# A nanobody against a molybdenum cofactor biosynthesis protein

The starting design was a nanobody (VHH) set against a helix and the neighboring strand of a molybdenum cofactor biosynthesis protein from an unclassified Chloroflexota bacterium. The target sequence may represent one domain of that protein. All structures and binding outcomes described here were computed, and none was measured.

Target: MINLTASILTISDRSYAGTRPDSAGPKIIELLKTKNIAIINYAIVPDEIDLITKKLSEWINEGSSRIIFTTGGTGFAPRDNTPEATKLVIEKETPGISEYIRKKSAEITPHAILSRGISGISKTTLIINLPGSPKAACESIEFIINVLPHAVELIMEDSNSEKNH

Starting nanobody: QVQLQESGGGLVQAGGSLRLSCAASRSNSRIIFWNWYRQPPGMQRELVATILDEDSISYADSVKGRFTISRDRARNTVYLQMNSLKPEDTGVYYCNAMIFNLRTGEAKHYWGQGTQVTVSS

A model of the two together, with the target as the first chain:
């Protein structure tokens, strides 16, 4: 039986400073719990590349999360640097996941194409950037949730790897 | 320094009921969600129920319709009402909470010590 585990990292200057409560992280947690995905970590960091990469690296090296979802910092604002921070920690890009999220989101609103979110693999962990709004983040997870068990299975690499693909 | 304290376990006959409670010692922390786990004899710990709020509750299939999780925000307490108990519900029940620390910006899992539930036939 494969139990997925996930951690959630909110990237937000305002939520970190306490001037705006984080609503995206808790909504993502709620959704993942309804999908029987165990939540390992949750944290809020400001929109600073060094702090984002530090937290991602800590969780990747901890090795308890098969998936890390980030929320926030994927737009065009000057401090939106989540994709750049994510690139610093991933070893393999997985662009199909982010491309599919944008494609499906664009069917809801054309503004979805303005997301710079990426996804990639580091060690045994899949990192997926999500939009900052709670609604868009949860929709993004719903678009891809059905492939995540297989993606994690492939990353874990045991005897089933290249023969079937 | 958050501590979780379970209570309410014990011995009960099949078909009976028990109510477990778990209280958190700190009032200034933000509890994100509560879980109840159980560890049956000789088996691995398994998730039983989760509550984020009254509209966001989930249960393991084996307990749906028999167990009810609830919370009291004023007392920082979670409850597990266990009805129609079966011998297979026997085990050590643990409360768990993900608790957010406003100072560090991080949440961690905290565990209670466990309370024994024994259901006799």
């Amino acid at each position: 039986m494969i139990n997925l585990t996930a951690s959630i990292l909110t990237i937000s200057d305002r939520s970190y400073a306490g001037t705006r409560p984080d609503s995206a992280g808790p909504k993502i947690i709620e959704l993942l719990k309804t999908k029987n995905i165990a939540i390992i970590n949750y944290a809020i960091v400001p929109d600073e590349i060094d702090l984002i990469t530090k937290k991602l690296s800590e969780w990747i090296n901890e090795g308890s999360s098969r998936i890390i979802f980030t929320t926030g910092g994927t737009g065009f604002a000057p401090r939106d640097n989540t994709p750049e921070a994510t690139k610093l920690v991933i070893e393999k890009e997985t662009p199909g996941i982010s491309e599919y999220i944008r494609k499906k989101s664009a069917e809801i609103t054309p503004h979805a194409i303005l997301s710079r979110g990426i996804s990639g693999i580091s060690k045994t962990t899949l990192i997926i950037n999500l939009p900052g709004s709670p609604k868009a983040a949860c929709e993004s997870i719903e678009f891809i949730i059905n492939v995540l068990p297989h993606a994690v299975e492939l990353i874990m690499e045991d005897s089933n790897s290249e023969k079937n693909h | 320094q958050v501590q979780l304290q379970e209570s309410g376990g014990g011995l009960v006959q099949a078909g009976g009921s028990l109510r477990l409670s778990c209280a958190a010692s700190r009032s200034n922390s933000r509890i994100i969600f509560w879980n109840w786990y159980r560890q049956p004899p000789g088996m691995q710990r398994e998730l039983v129920a989760t509550i984020l709020d009254e509209d966001s509750i989930s249960y393991a299939d084996s307990v749906k319709g028999r167990f009810t999780i609830s919370r009291d925000r004023a007392r920082n307490t979670v409850y597990l009402q266990m009805n129609s108990l079966k011998p297979e519900d026997t085990g050590v029940y643990y409360c768990n909470a993900m608790i957010f620390n406003l100072r560090t910006g991080e949440a961690k899992h905290y565990w209670g010590q466990g309370t024994q539930v024994t259901v006799s036939s």

Residues are numbered sequentially along each chain, without an antibody numbering scheme.

CDR1 and CDR2 covered the target helix bearing I29, E30 and K33. In CDR1, I32 rested on target Y42, F33 lay against target I29 and I39, and N35 hydrogen-bonded to target K33. In CDR2, T50 also bonded to that lysine, L52 lay across target E30 and K33, and S56 bonded to the glutamate.

CDR3 ran along the target strand, with backbone hydrogen bonds from binder G105 to target I44 and from binder A107 to target Y42. Binder M98 and F100 packed against this stretch, and binder E106 formed a salt bridge with target K55.

## 1. L52F

The CDR2 mutation L52F was expected to enhance affinity greatly. The phenylalanine covered target E30 and K33, as the leucine had. Elsewhere, binder R30 gained a hydrogen bond to the backbone of target D22, and binder F33 lost touch with target I39. A broad ring may fit the aliphatic stems of glutamate and lysine better than a branched chain does, although the new bond could also have contributed. This variant became the running best.

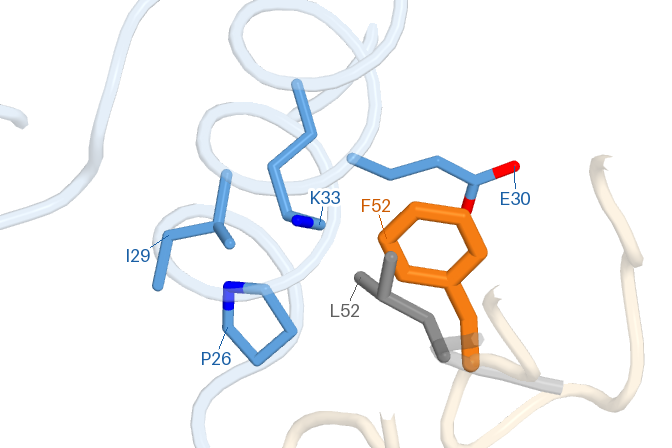
L52F beside target P26, I29, E30 and K33, with the old side chain gray, the new one orange and the target's residues blue. The close-ups each come from a single predicted structure, whose polar contacts are dashed; only those that persist from model to model count as bonds in the text.

## 2. E106Y

Placing E106Y in CDR3 reduced the expected affinity. The glutamate had paired with target K55 while sitting near the like charge of target E58. Tyrosine removed both interactions and leaned on target A43. The salt bridge was apparently worth more than the new packing and the relief from repulsion, so E106 stayed.

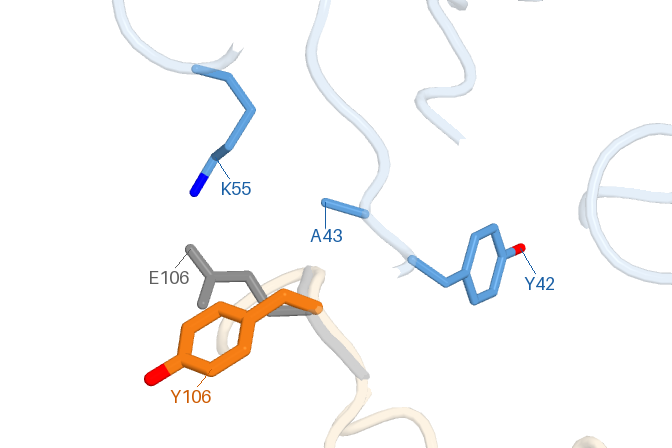
E106Y with target Y42, A43 and K55.

## 3. I32Y

I32Y, in CDR1, was expected to reduce affinity sharply. The isoleucine had nestled against target I29 and Y42, bridging helix and strand. With tyrosine, the nanobody could not be placed reliably, so its new contacts were unknown. A long, rigid ring may simply have been too large for that space, and the mutation was dropped.

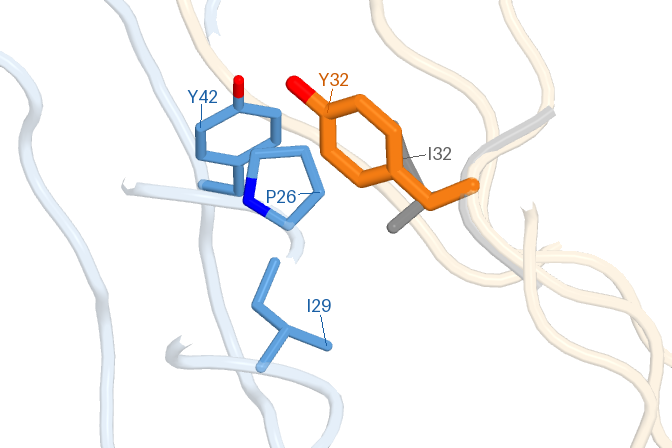
I32Y laid onto the earlier design's pose, with target P26, I29 and Y42.

## 4. F100R

A large loss of affinity was also predicted for F100R in CDR3. The phenylalanine had lain on target Y42 and I44, and the arginine variant had no dependable binding mode. Putting a charge against this largely nonpolar patch probably cost desolvation energy with little in return. The running best was unchanged.

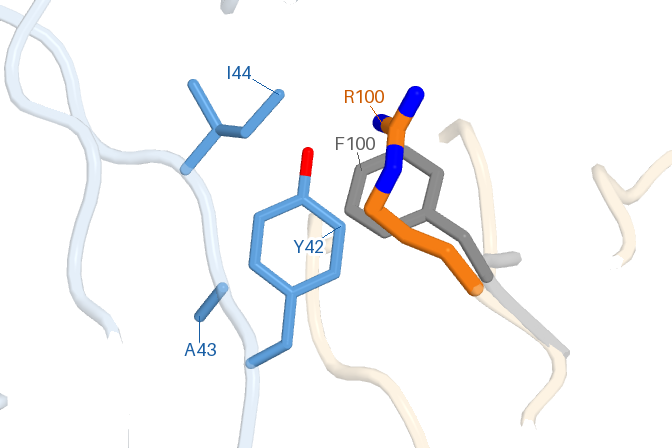
F100R laid onto the earlier design's pose, with target Y42, A43 and I44.

## 5. G105M

With G105M in CDR3, affinity was expected to rise. Glycine had offered only its backbone hydrogen bond to target I44. Methionine preserved that bond and added a side chain that reached target Y16 and I44, while binder E106 settled against target A43. The gain plausibly came from covering unused hydrophobic surface without disturbing the backbone pairing. M105 joined F52 in the running best.

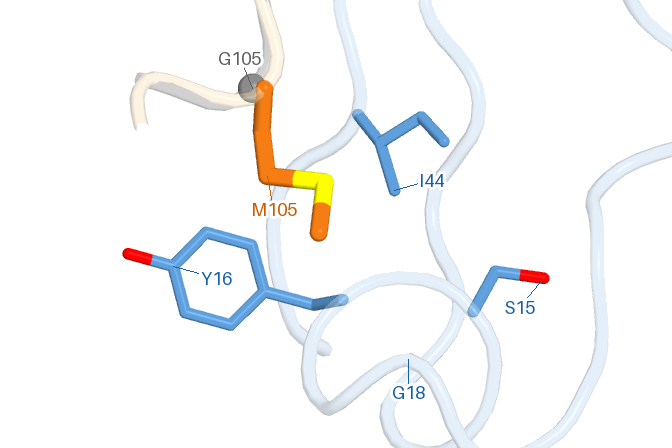
G105M among target S15, Y16, G18 and I44.

## 6. T50Q

The CDR2 mutation T50Q was expected to reduce affinity. In the running best, the threonine only grazed target K33, whereas glutamine packed against it. Binder F52 also picked up target I29 and binder S56 pressed closer to target E30, but the bond from binder R30 to target D22 disappeared. The longer side chain may have shifted the nanobody enough to outweigh the added packing. T50 was retained.

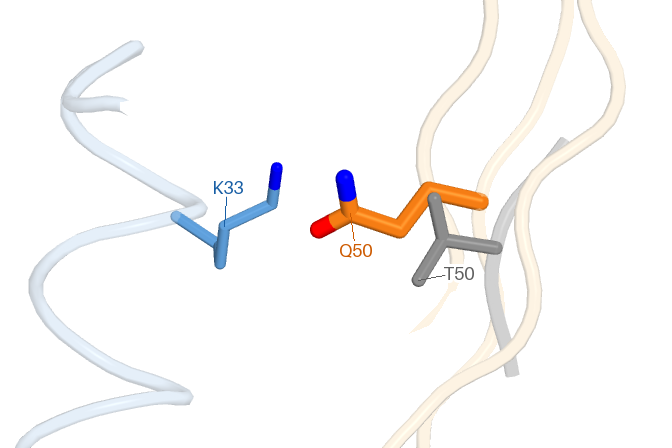
T50Q next to target K33.

## 7. F33W

F33W in CDR1 brought a steep fall in expected affinity. Tryptophan touched the same target residues as phenylalanine, namely I29, K33 and I39, but the surrounding interface suffered. Binder I32 came off target I29, binder M98 left target N41, and binder R30 lost its bond to target D22. The larger indole seemed to prop the surfaces apart, and F33 was kept.

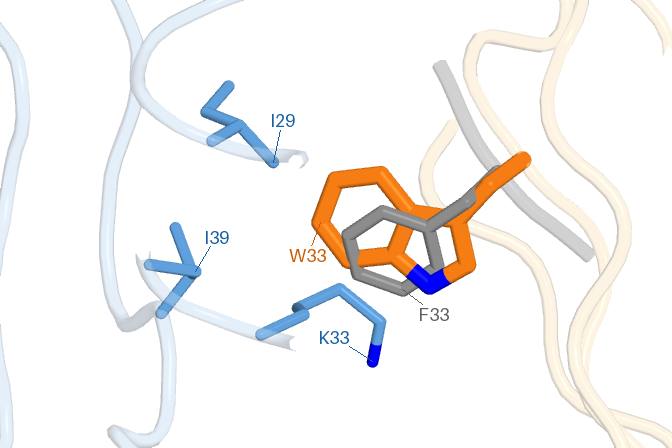
F33W against target I29, K33 and I39.

## 8. F52R

Returning to CDR2 with F52R lowered the expected affinity. Arginine still lay across target E30 and K33, but formed no salt bridge with the glutamate. The hydrogen bonds from binder S56 to target E30 and from binder R30 to target D22 were both lost. A flexible, positive side chain beside a lysine was probably a poorer cover than the flat ring, which remained in the running best.

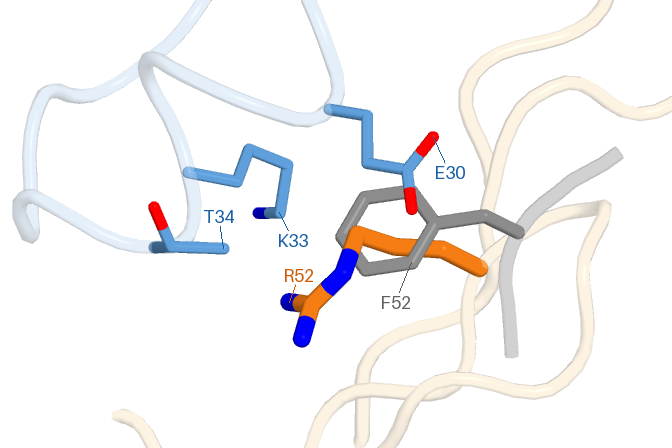
F52R with target E30, K33 and T34.

## 9. N35E

N35E in CDR1 was expected to leave affinity about the same. The asparagine by now made only marginal contact with target K33, and glutamate turned this into a salt bridge. The attraction may have been offset by the cost of stripping water from both charges. The mutation was not carried forward.

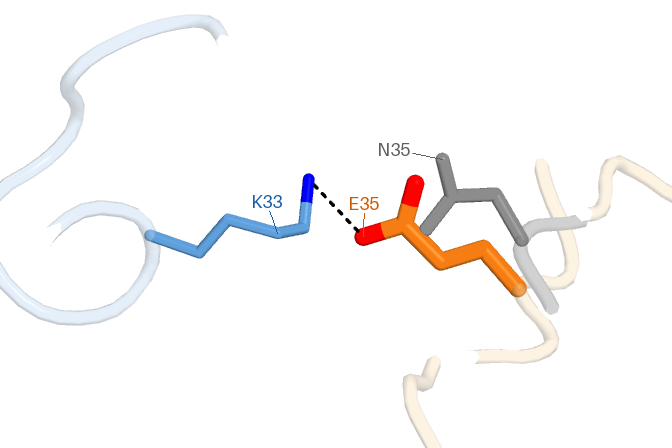
N35E beside target K33.

## 10. T50V and F100Y

Together, T50V in CDR2 and F100Y in CDR3 were expected to reduce affinity. Valine sat more firmly on target K33 than threonine had, and tyrosine kept the phenylalanine's contacts with target Y42 and I44. Binder M105, however, lost its packing on target I44. The added hydroxyl might have crowded the methionine, but neither mutation was tested alone, so the loss could not be assigned. Both were discarded.

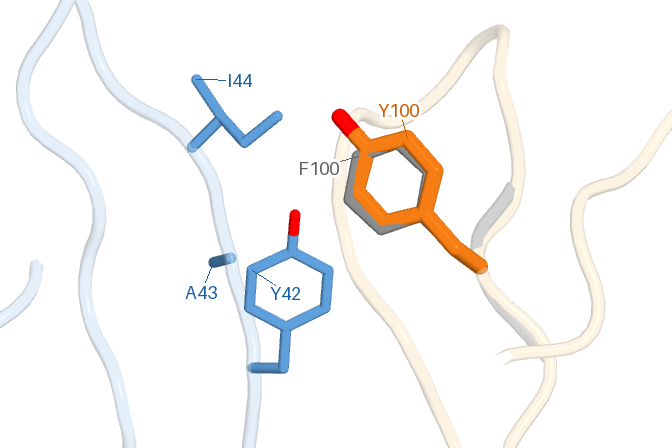
F100Y with target Y42, A43 and I44.

## 11. F100L and N101S

The CDR3 pair F100L and N101S was expected to enhance affinity. Leucine stayed on target Y42 but gave up I44, and neither residue at binder position 101 held a lasting contact with the target. Binder I32 gained target P26 and binder M98 gained target Y42, while binder E106 slipped off target A43. A smaller residue at 100 may have let its neighbors settle closer, or the serine may have altered the loop's shape. Their contributions could not be separated, and both entered the running best.

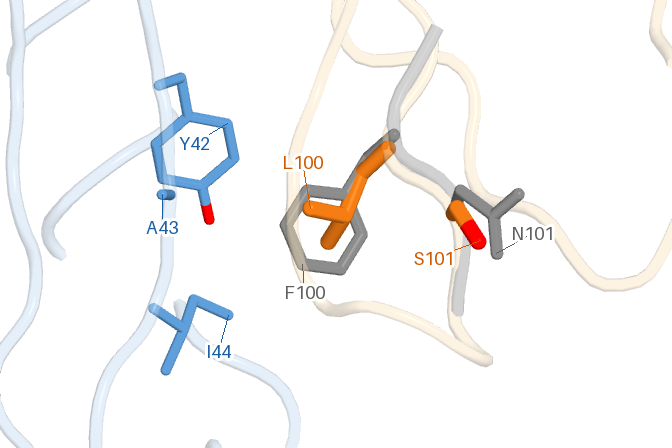
F100L and N101S near target Y42, A43 and I44.

## 12. S56G

Little change in affinity was predicted for S56G in CDR2. The serine had hydrogen-bonded to target E30, which glycine scarcely reached. That bond evidently added little, perhaps because water could satisfy the glutamate equally well. The running best kept its serine.

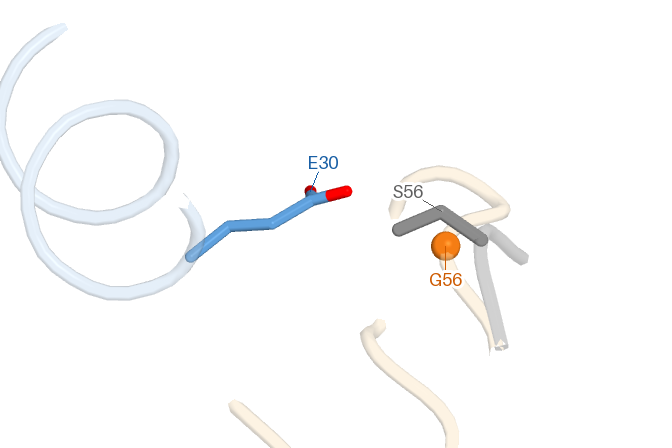
S56G next to target E30.

## 13. M98F

M98F in CDR3 left the expected affinity essentially level. Phenylalanine retained the methionine's contacts with target I39, N41 and Y42 and added I40. Binder F33 regained target I39, but binder I32 lost target P26. Gains on one side of the interface may have been paid for on the other, and M98 stayed.

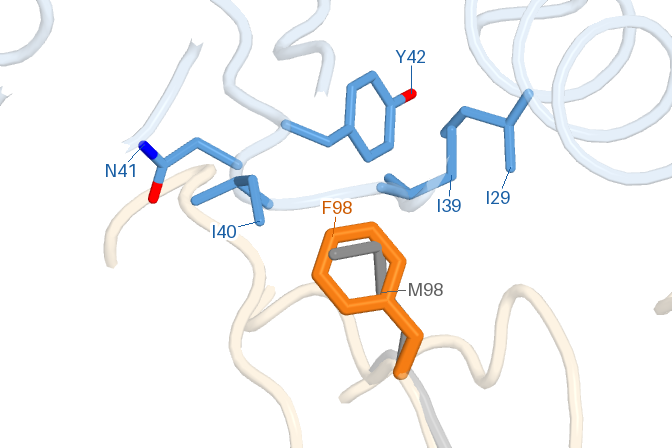
M98F among target I29, I39, I40, N41 and Y42.

## 14. I32W

Introducing I32W into CDR1 was expected to reduce affinity severely. Isoleucine had touched target P26, I29 and Y42, and tryptophan lost I29. The bond from binder R30 to target D22 broke, and binder E54 ended up near the like charge of target E30. As with tyrosine, a bulky aromatic seemed unable to fit where the compact isoleucine had. The variant was set aside.

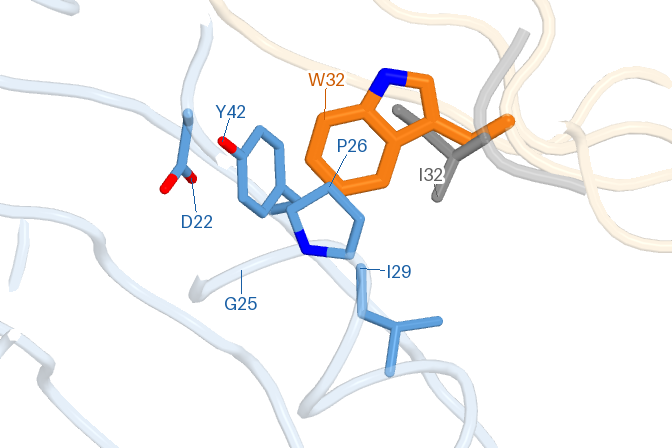
I32W with target D22, G25, P26, I29 and Y42.

## 15. N35S

The CDR1 mutation N35S made no appreciable difference to expected affinity. Serine, like asparagine, only brushed target K33, although binder Y37 now hydrogen-bonded to that lysine. Together with N35E, this suggested that extra polar partners for target K33 offered little net benefit. N35 was left in place.

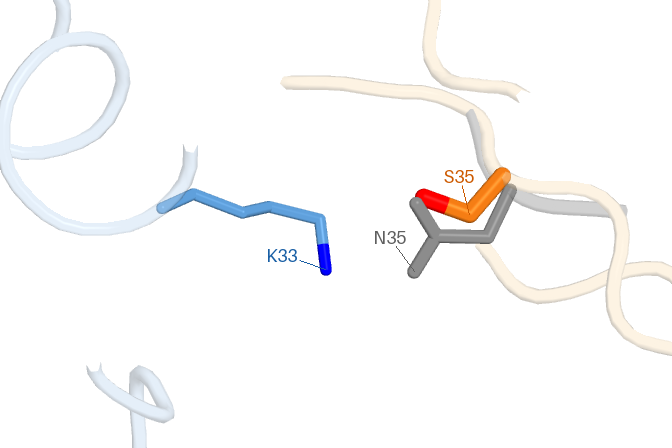
N35S beside target K33.

## 16. S56G and M98F

Combining S56G and M98F was expected to leave affinity roughly unchanged. Glycine again gave up the hydrogen bond to target E30, phenylalanine matched the methionine's contacts with target I39, N41 and Y42, and binder I32 again lost target P26. Mutations that had been neutral separately showed no hidden benefit together, and neither was adopted.

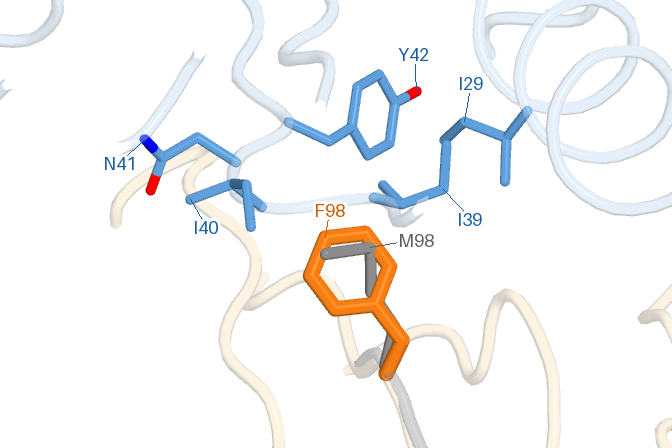
M98F with target I29, I39, I40, N41 and Y42.

## What the target wants from a binder

The best design overall was variant 11, carrying L52F, F100L, N101S and G105M. It had a confidently modelled interface and was expected to bind far more tightly than the starting nanobody.

Final nanobody: QVQLQESGGGLVQAGGSLRLSCAASRSNSRIIFWNWYRQPPGMQRELVATIFDEDSISYADSVKGRFTISRDRARNTVYLQMNSLKPEDTGVYYCNAMILSLRTMEAKHYWGQGTQVTVSS

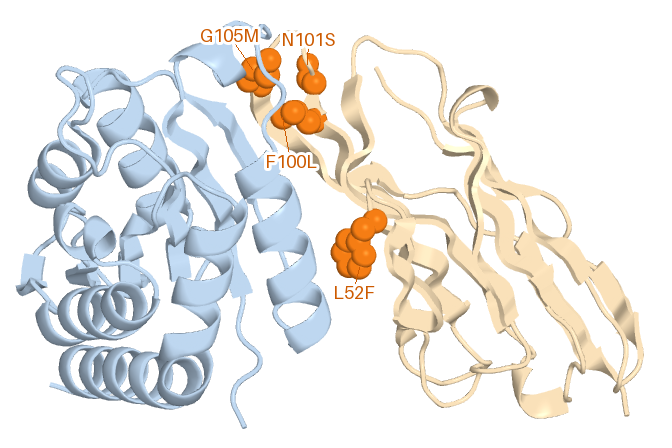
The whole final complex, with the target pale blue, the binder pale orange and the side chains that differ from the start as orange spheres.

Along the target helix, the predictions favored nonpolar side chains of carefully matched size. Binder position 52 did best with phenylalanine over target E30 and K33. Position 32 suited isoleucine among target P26, I29 and Y42, and position 33 suited phenylalanine against target I29 and K33. Threonine remained the preferred residue at 50. The bond from binder R30 to the backbone of target D22 appeared with the largest predicted gain and vanished in several weaker variants, though its own contribution was never isolated.

Along the strand, the predictions favored keeping the backbone pairing of binder 105 and 107 with target I44 and Y42, with methionine at 105 reaching target Y16 and I44. They also favored glutamate at 106 opposite target K55, and leucine at 100 on target Y42 when accompanied by serine at 101. Position 98 accepted either methionine or phenylalanine, and the changes tried at 35 and 56 mattered little.

The models argued most strongly against tyrosine or tryptophan at binder position 32, tryptophan at 33 and arginine at 100. They also disfavored arginine at 52, glutamine at 50 and trading the salt bridge at 106 for a tyrosine. Overall, they favored covering the target's hydrophobic surface snugly, without bulk that displaces neighboring contacts.